Replacements in a nanobody designed against a Bacillus transglycosylase

The target is a transglycosylase from Bacillus: MRKRTIVTCDKCSGSFVFKPLKRKLSDGIEMHYIKCRHCYKETVSYYIDGNIRQQIKANEVKRKGLQKRMVNAESKEEIESYVEQINKLSEDVGVQMDQLKVRIEKRGED

The starting nanobody, numbered sequentially along its chain: QVQLVESGGGLVQAGGSLRLSCAASRYIPSTLFMAWFRRAPGKEREFVAAINGGSGIKYYADSVKGRFTISRDHAKNTVSLQMNSLRPEDTAVYYCAIAGEEALVDPGGPLFYWGQGTRVTVSA

Folding the sequences together gives this model.
Amino acid sequence: MRKRTIVTCDKCSGSFVFKPLKRKLSDGIEMHYIKCRHCYKETVSYYIDGNIRQQIKANEVKRKGLQKRMVNAESKEEIESYVEQINKLSEDVGVQMDQLKVRIEKRGED
Amino acid sequence: QVQLVESGGGLVQAGGSLRLSCAASRYIPSTLFMAWFRRAPGKEREFVAAINGGSGIKYYADSVKGRFTISRDHAKNTVSLQMNSLRPEDTAVYYCAIAGEEALVDPGGPLFYWGQGTRVTVSA
Repeated sequence: MRKRTIVTCDKCSGSFVFKPLKRKLSDGIEMHYIKCRHCYKETVSYYIDGNIRQQIKANEVKRKGLQKRMVNAESKEEIESYVEQINKLSEDVGVQMDQLKVRIEKRGED
Repeated sequence: QVQLVESGGGLVQAGGSLRLSCAASRYIPSTLFMAWFRRAPGKEREFVAAINGGSGIKYYADSVKGRFTISRDHAKNTVSLQMNSLRPEDTAVYYCAIAGEEALVDPGGPLFYWGQGTRVTVSA
């Protein structure tokens, strides 16, 4: 059986099953969000655009290369370095998504 | 980079409580979650609870909803898991992690950073 994840709404305190939703906006931007089934509040999880999607694809190639190097690593220092590089790739994408969210939410709709 | 330090594990009798804590060394992007996962011997990793870095919205596995409470202290960049009404099946190593949204629904979902874990044992 698939396990359920329960969200607590920050407006009405109702509980509902987590279901990620998405909506297309202008300029190739996609909004990912959740919607409370009790009070219908929508909460944005993140936005993504073409540039961020391209970065994610590029990072996947780099991550696979680093994972390959980890298999042949001869010291824990090498393994730790490769893990840090992999984690940095994901962190950088997260920062870009945060920056996109700020831009969209401050200027309104295009 | 992000370092995660867990504390608060131990041995407790069924019906008892424990509070786990996790400190993160820096900012968590709003698209990511500070989360608790657990692994019992011989079992797959299981999502327990998460809080979104931006919105503060809280997420729980169905099996712990109503018994466990996740909370965040913004000033100390820490997340805590209050575990009440503990049962023997809650026995596991509990891991603090930085996770993407997929990990909240898919046990195989990627974790970005994780701690060494803290052991919780619940005796009958």

All structures and effects on binding described here come from computer modelling, not from measurement.

Trial 1. What does V105L, in the binder's CDR3, do to the starting design?

Result: It is predicted to stabilize the complex. Valine rests against target F18, whereas the longer leucine reaches both F18 and P20, probably covering more of this nonpolar patch. The design with L105 becomes the reference, the basis for further replacements and comparisons.

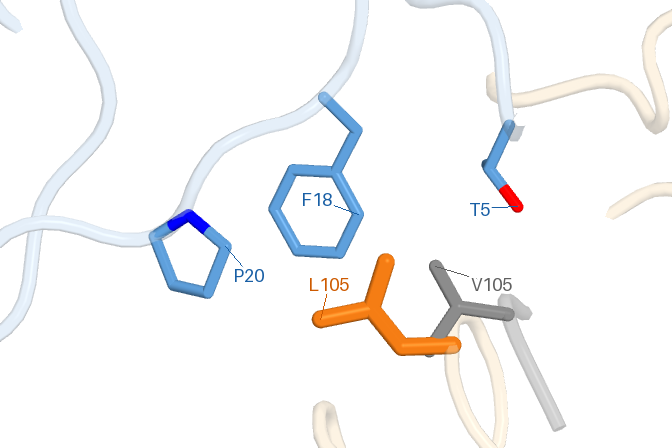
V105L, with the old side chain in gray, the new one in orange, and target T5, F18 and P20 in blue. These views use one predicted model apiece and draw its polar contacts as dashes; some don't hold up in repeat predictions, and the text doesn't count them.

Trial 2. How does the reference respond to T31S in CDR1?

Result: There is a predicted gain. Threonine touches target Y46 and M97 and makes a backbone hydrogen bond to D98. Serine gives up Y46 but adds a side-chain hydrogen bond to D98, perhaps because its hydroxyl turns more freely without the methyl group. Although binder Y113 loses its hydrogen bond to the backbone of target N87, S31 joins the reference.

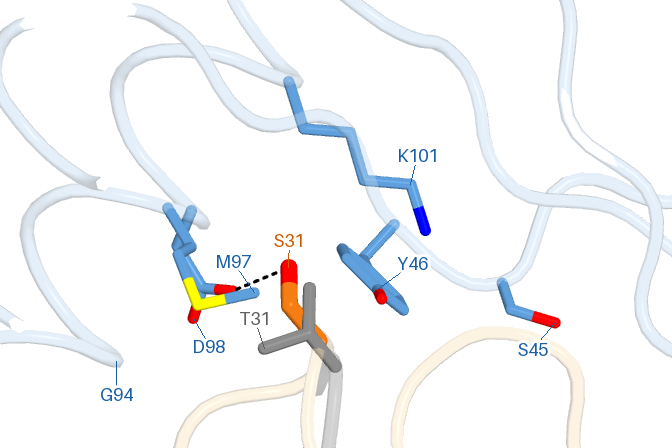
T31S beside target Y46, M97 and D98.

Trial 3. What follows when F112Y adds a hydroxyl to a CDR3 ring?

Result: Predicted stability is about the same. Phenylalanine only grazes target S90, while tyrosine lies against S90 and V93 and forms a backbone hydrogen bond to S90. Binder K65 also gains a hydrogen bond to target S15. These additions bring no clear benefit, and the reference keeps F112.

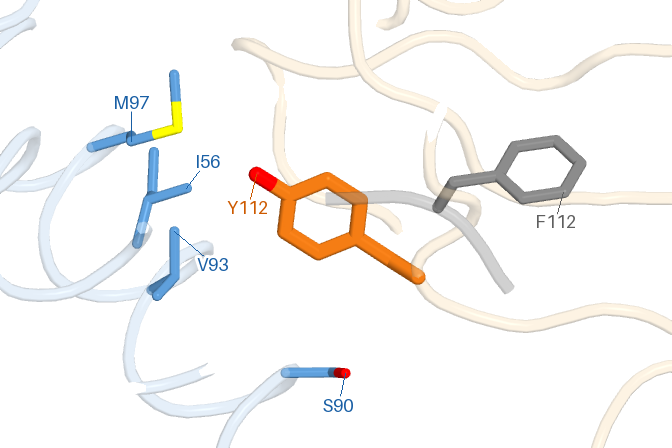
F112Y near target S90, V93 and M97.

Trial 4. What happens when S31A removes a hydroxyl from CDR1?

Result: The predicted loss is large. Alanine touches target Y46 and M97, but serine's backbone and side-chain hydrogen bonds to D98 are gone, and the nanobody sits differently on the target. This suggests that bonding to the aspartate helps hold CDR1 in place. S31 stays.

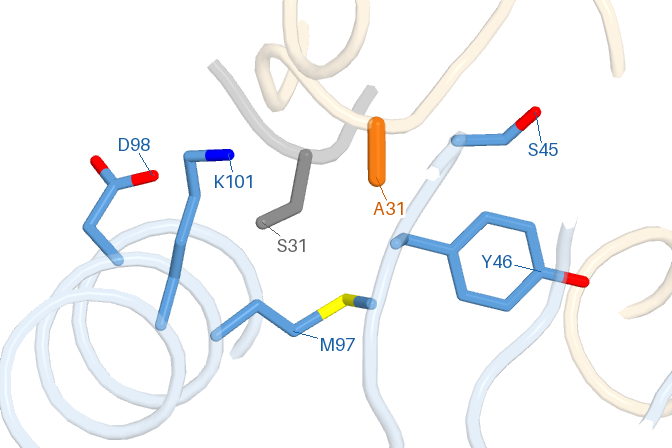
S31A with target Y46, M97 and D98.

Trial 5. How does E101W, which puts a bulky aromatic side chain in CDR3, fare?

Result: The replacement is predicted to destabilize the complex. Glutamate lies against target F18, P20 and Y46. Tryptophan keeps these and extends to H32, Y33, I34 and S45, so the contacts alone do not explain the loss. The reference retains E101.

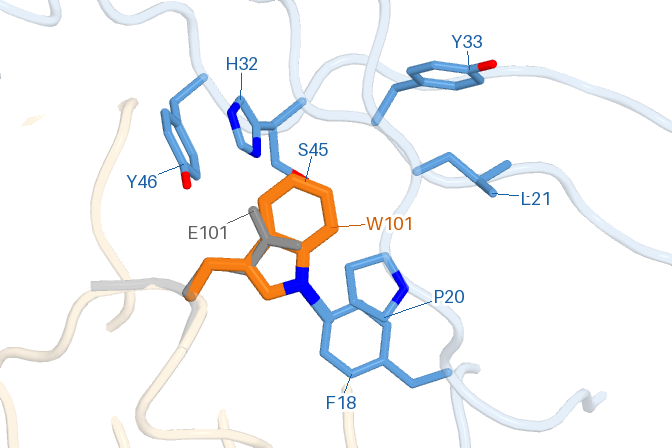
E101W among target F18, P20, H32, Y33, S45 and Y46.

Trial 6. What about E101L at the same binder position?

Result: This brings a large predicted loss. Leucine still meets target F18 and Y46 but no longer reaches P20. Since both tryptophan and leucine do worse than glutamate, its charge or flexibility may matter, although no salt bridge is seen. E101 remains.

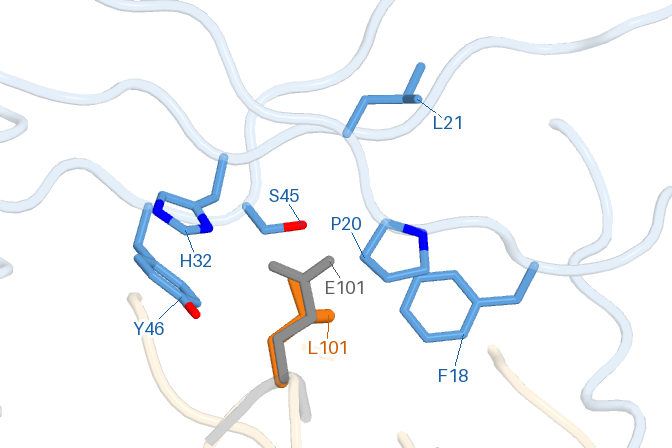
E101L near target F18, P20 and Y46.

Trial 7. What is the effect of enlarging a CDR2 ring with Y59W?

Result: The complex is predicted to be strongly destabilized. Tyrosine nestles against target T5, V7 and F18, whereas with tryptophan the nanobody cannot be placed reliably, leaving no new contacts to interpret. The larger ring may not fit this site. Y59 is kept.

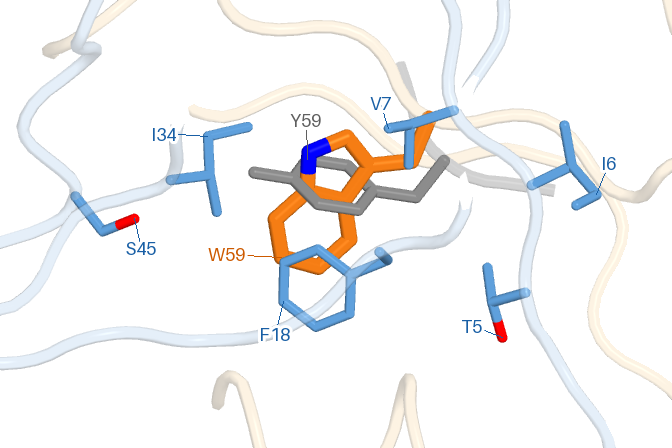
Y59W with target T5, V7 and F18.

Trial 8. What does N52H, also in CDR2, change?

Result: Histidine is predicted to stabilize the complex. Asparagine merely brushes target S45, while histidine settles against it and forms a hydrogen bond to its backbone. The ring plausibly fills a gap and brings a polar group within reach of this strand. Binder S31 also gains contact with target Y46, and H52 enters the reference.

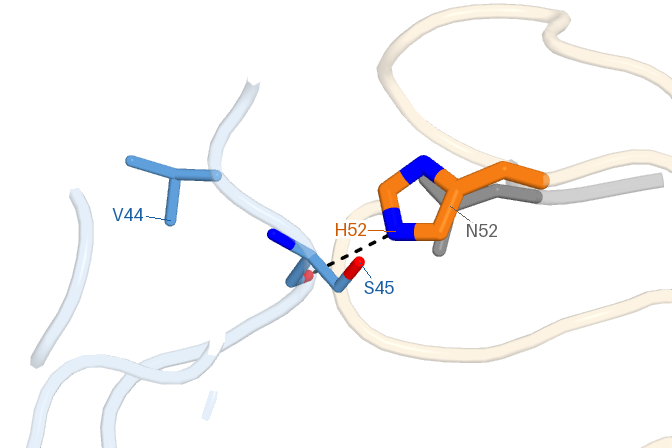
N52H next to target V44 and S45.

Trial 9. With H52 now in the binder, how does F112Y compare?

Result: No appreciable change is predicted. In this reference, phenylalanine already contacts target S90 and V93 and makes the backbone hydrogen bond to S90, and tyrosine does the same. Elsewhere, packing is lost between binder L32 and target M97, and between binder Y113 and target E91. F112 stays.

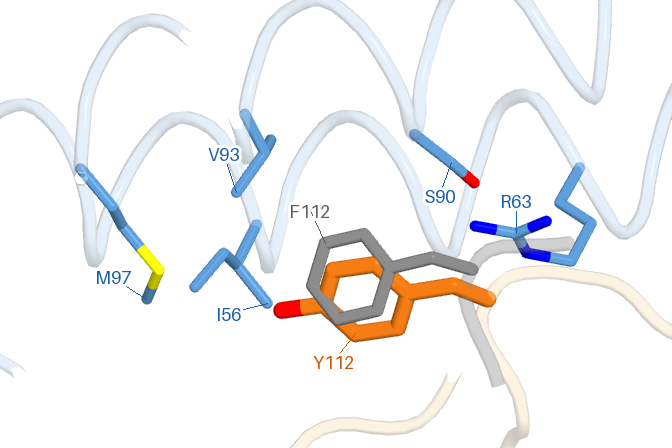
F112Y with target R63, S90 and V93.

Trial 10. What if F112T removes that CDR3 ring altogether?

Result: The prediction is again essentially unchanged. Threonine has only a glancing contact with target S90, without the backbone hydrogen bond or the contact with V93. Binder Y113 also loses its packing and hydrogen bond with target E91. The ring's contacts with this helix seem to contribute little, and the reference stands.

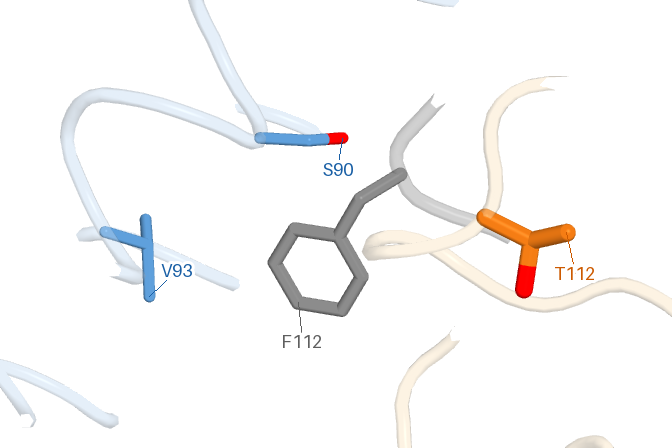
F112T beside target S90 and V93.

Trial 11. How does a small branched side chain behave in CDR2, with Y59V?

Result: A large loss is predicted. Valine keeps tyrosine's contacts with target T5 and V7 but misses F18, and the nanobody shifts. Binder F33, S55 and I57 pick up target F18, S45 and V7, respectively, while binder S31 loses its contact with target M97 and its hydrogen bonds to D98. Together with Y59W, this suggests that tyrosine's size and shape help seat the whole binder. The reference keeps Y59.

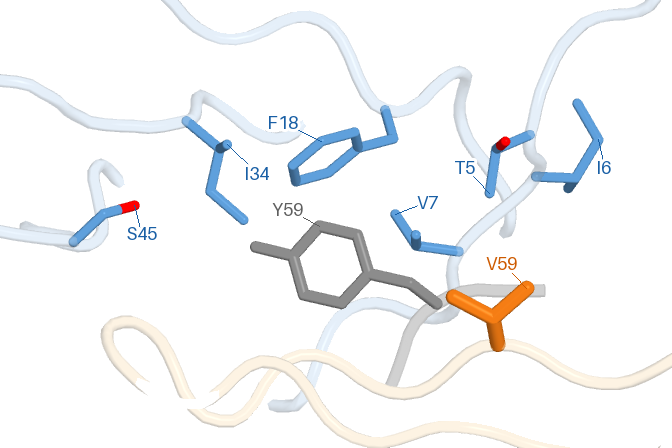
Y59V near target T5, V7 and F18.

Trial 12. What comes of enlarging binder position 105 further, with L105W?

Result: There is neither a clear predicted gain nor a loss. Tryptophan keeps target F18 but trades leucine's contact with P20 for one with R2, and binder E101 also loses target P20. The new and lost contacts may roughly cancel. L105 remains.

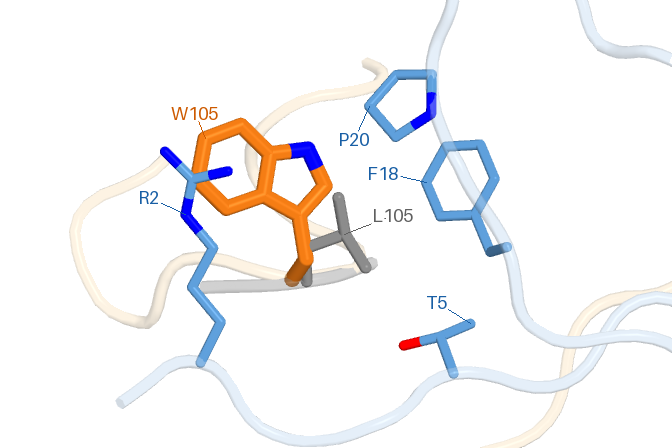
L105W with target R2, F18 and P20.

Trial 13. What happens next door in CDR3, with L104G?

Result: Glycine is predicted to destabilize the complex. Leucine leans on target F18 and makes a backbone hydrogen bond to T5, while glycine holds no consistent contact. Binder E102 picks up target F18 and Y46 as binder E101 and S31, respectively, lose them, and binder L32 moves from target M97 to G94. Leucine probably both covers F18 and steadies the loop, and it stays.

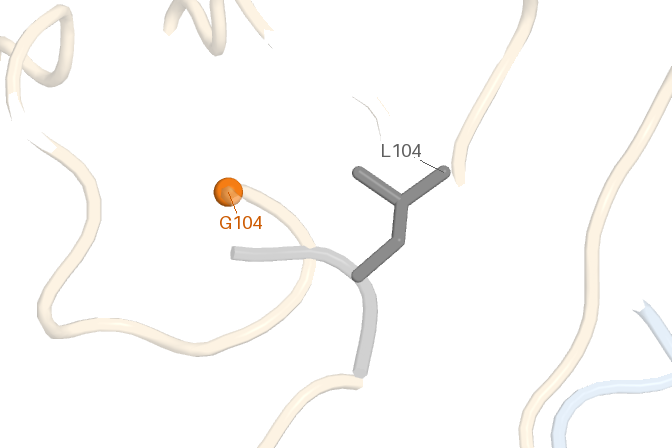
L104G, with the old binder overlaid on the new pose and no target residue near enough to draw.

Trial 14. How does the complex respond to F33T in the binder's CDR1?

Result: The predicted destabilization is large. Phenylalanine scarcely meets target S45, yet with threonine the model finds no dependable binding arrangement. So light a contact does not explain the outcome; the ring may instead support the binder's own loops. F33 is retained.

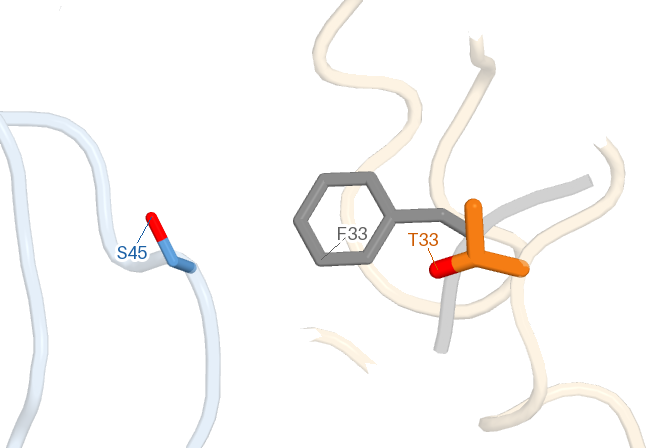
F33T beside target S45.

Trial 15. What does S31T, a return to the original CDR1 residue, do in the present reference?

Result: It gives a predicted loss. Threonine keeps target Y46 and M97, adds K101 and forms a side-chain hydrogen bond to D98, but lacks serine's backbone bond to D98. Binder L32 also loses target M97. In both comparisons, only serine engages the aspartate through backbone and side chain together, which may explain its advantage. S31 stays.

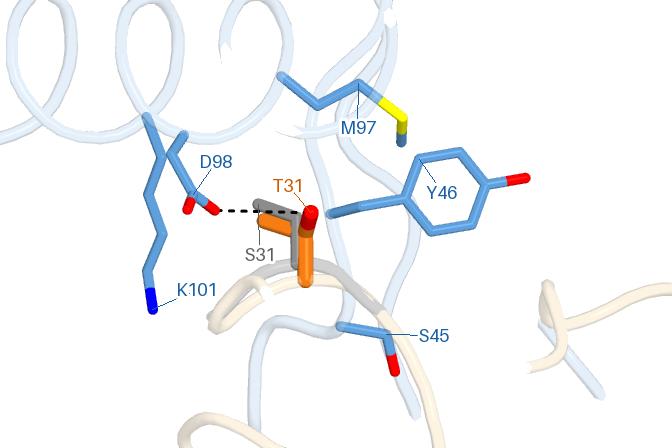
S31T among target Y46, M97, D98 and K101.

Trial 16. What follows when Y113F takes a hydroxyl off a CDR3 ring?

Result: The replacement is predicted to be about neutral. Phenylalanine preserves the packing against target N87, S90 and E91 but gives up tyrosine's hydrogen bonds to the backbone of N87 and E91. Those bonds apparently add little, and the reference keeps Y113.

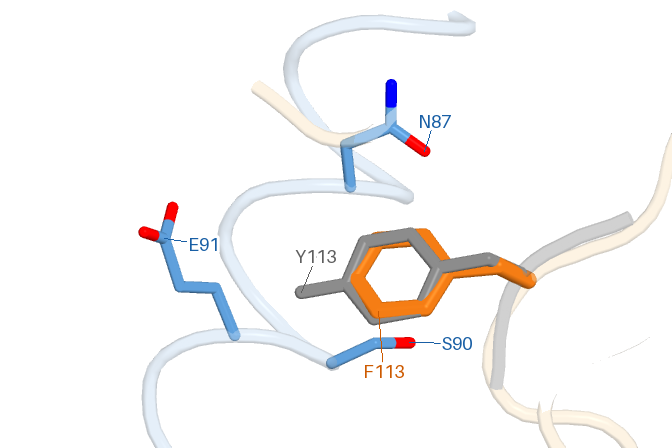
Y113F with target N87, S90 and E91.

The best design overall carries T31S, N52H and V105L, for a large predicted gain over the start: QVQLVESGGGLVQAGGSLRLSCAASRYIPSSLFMAWFRRAPGKEREFVAAIHGGSGIKYYADSVKGRFTISRDHAKNTVSLQMNSLRPEDTAVYYCAIAGEEALLDPGGPLFYWGQGTRVTVSA

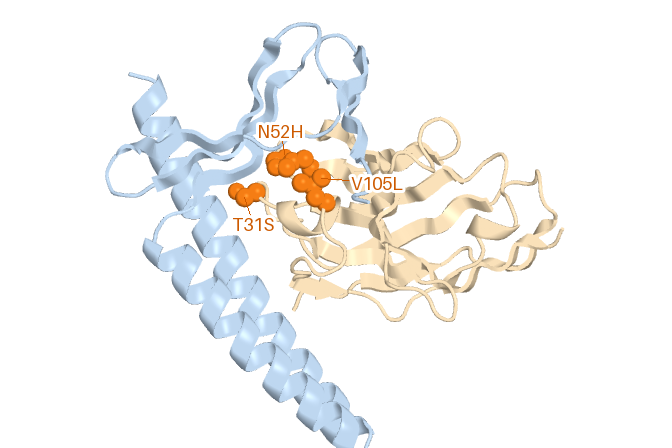
The whole final complex, with the target in pale blue, the binder in pale orange, and binder S31, H52 and L105 as orange spheres.

For this target, the predictions favor a small hydroxyl side chain, serine, at binder position 31 to hydrogen bond with target D98, and histidine at binder position 52 to reach the backbone of target S45. Around target F18, they favor a binder with tyrosine at 59, glutamate at 101, leucine at 104, and a nonpolar side chain larger than valine at 105, where leucine suffices. Binder F33 is worth keeping despite its light contact. Binder K58, Y60 and D62 also pair backbone to backbone with target T8, I6 and R4, although no trial tests them.

The predictions argue against alanine or threonine at binder position 31, threonine at 33, tryptophan or valine at 59, tryptophan or leucine at 101, and glycine at 104. Binder positions 112 and 113 tolerate the replacements tried without predicted benefit. Added contacts alone are a poor guide here, and the fit of each side chain to its site appears to matter more.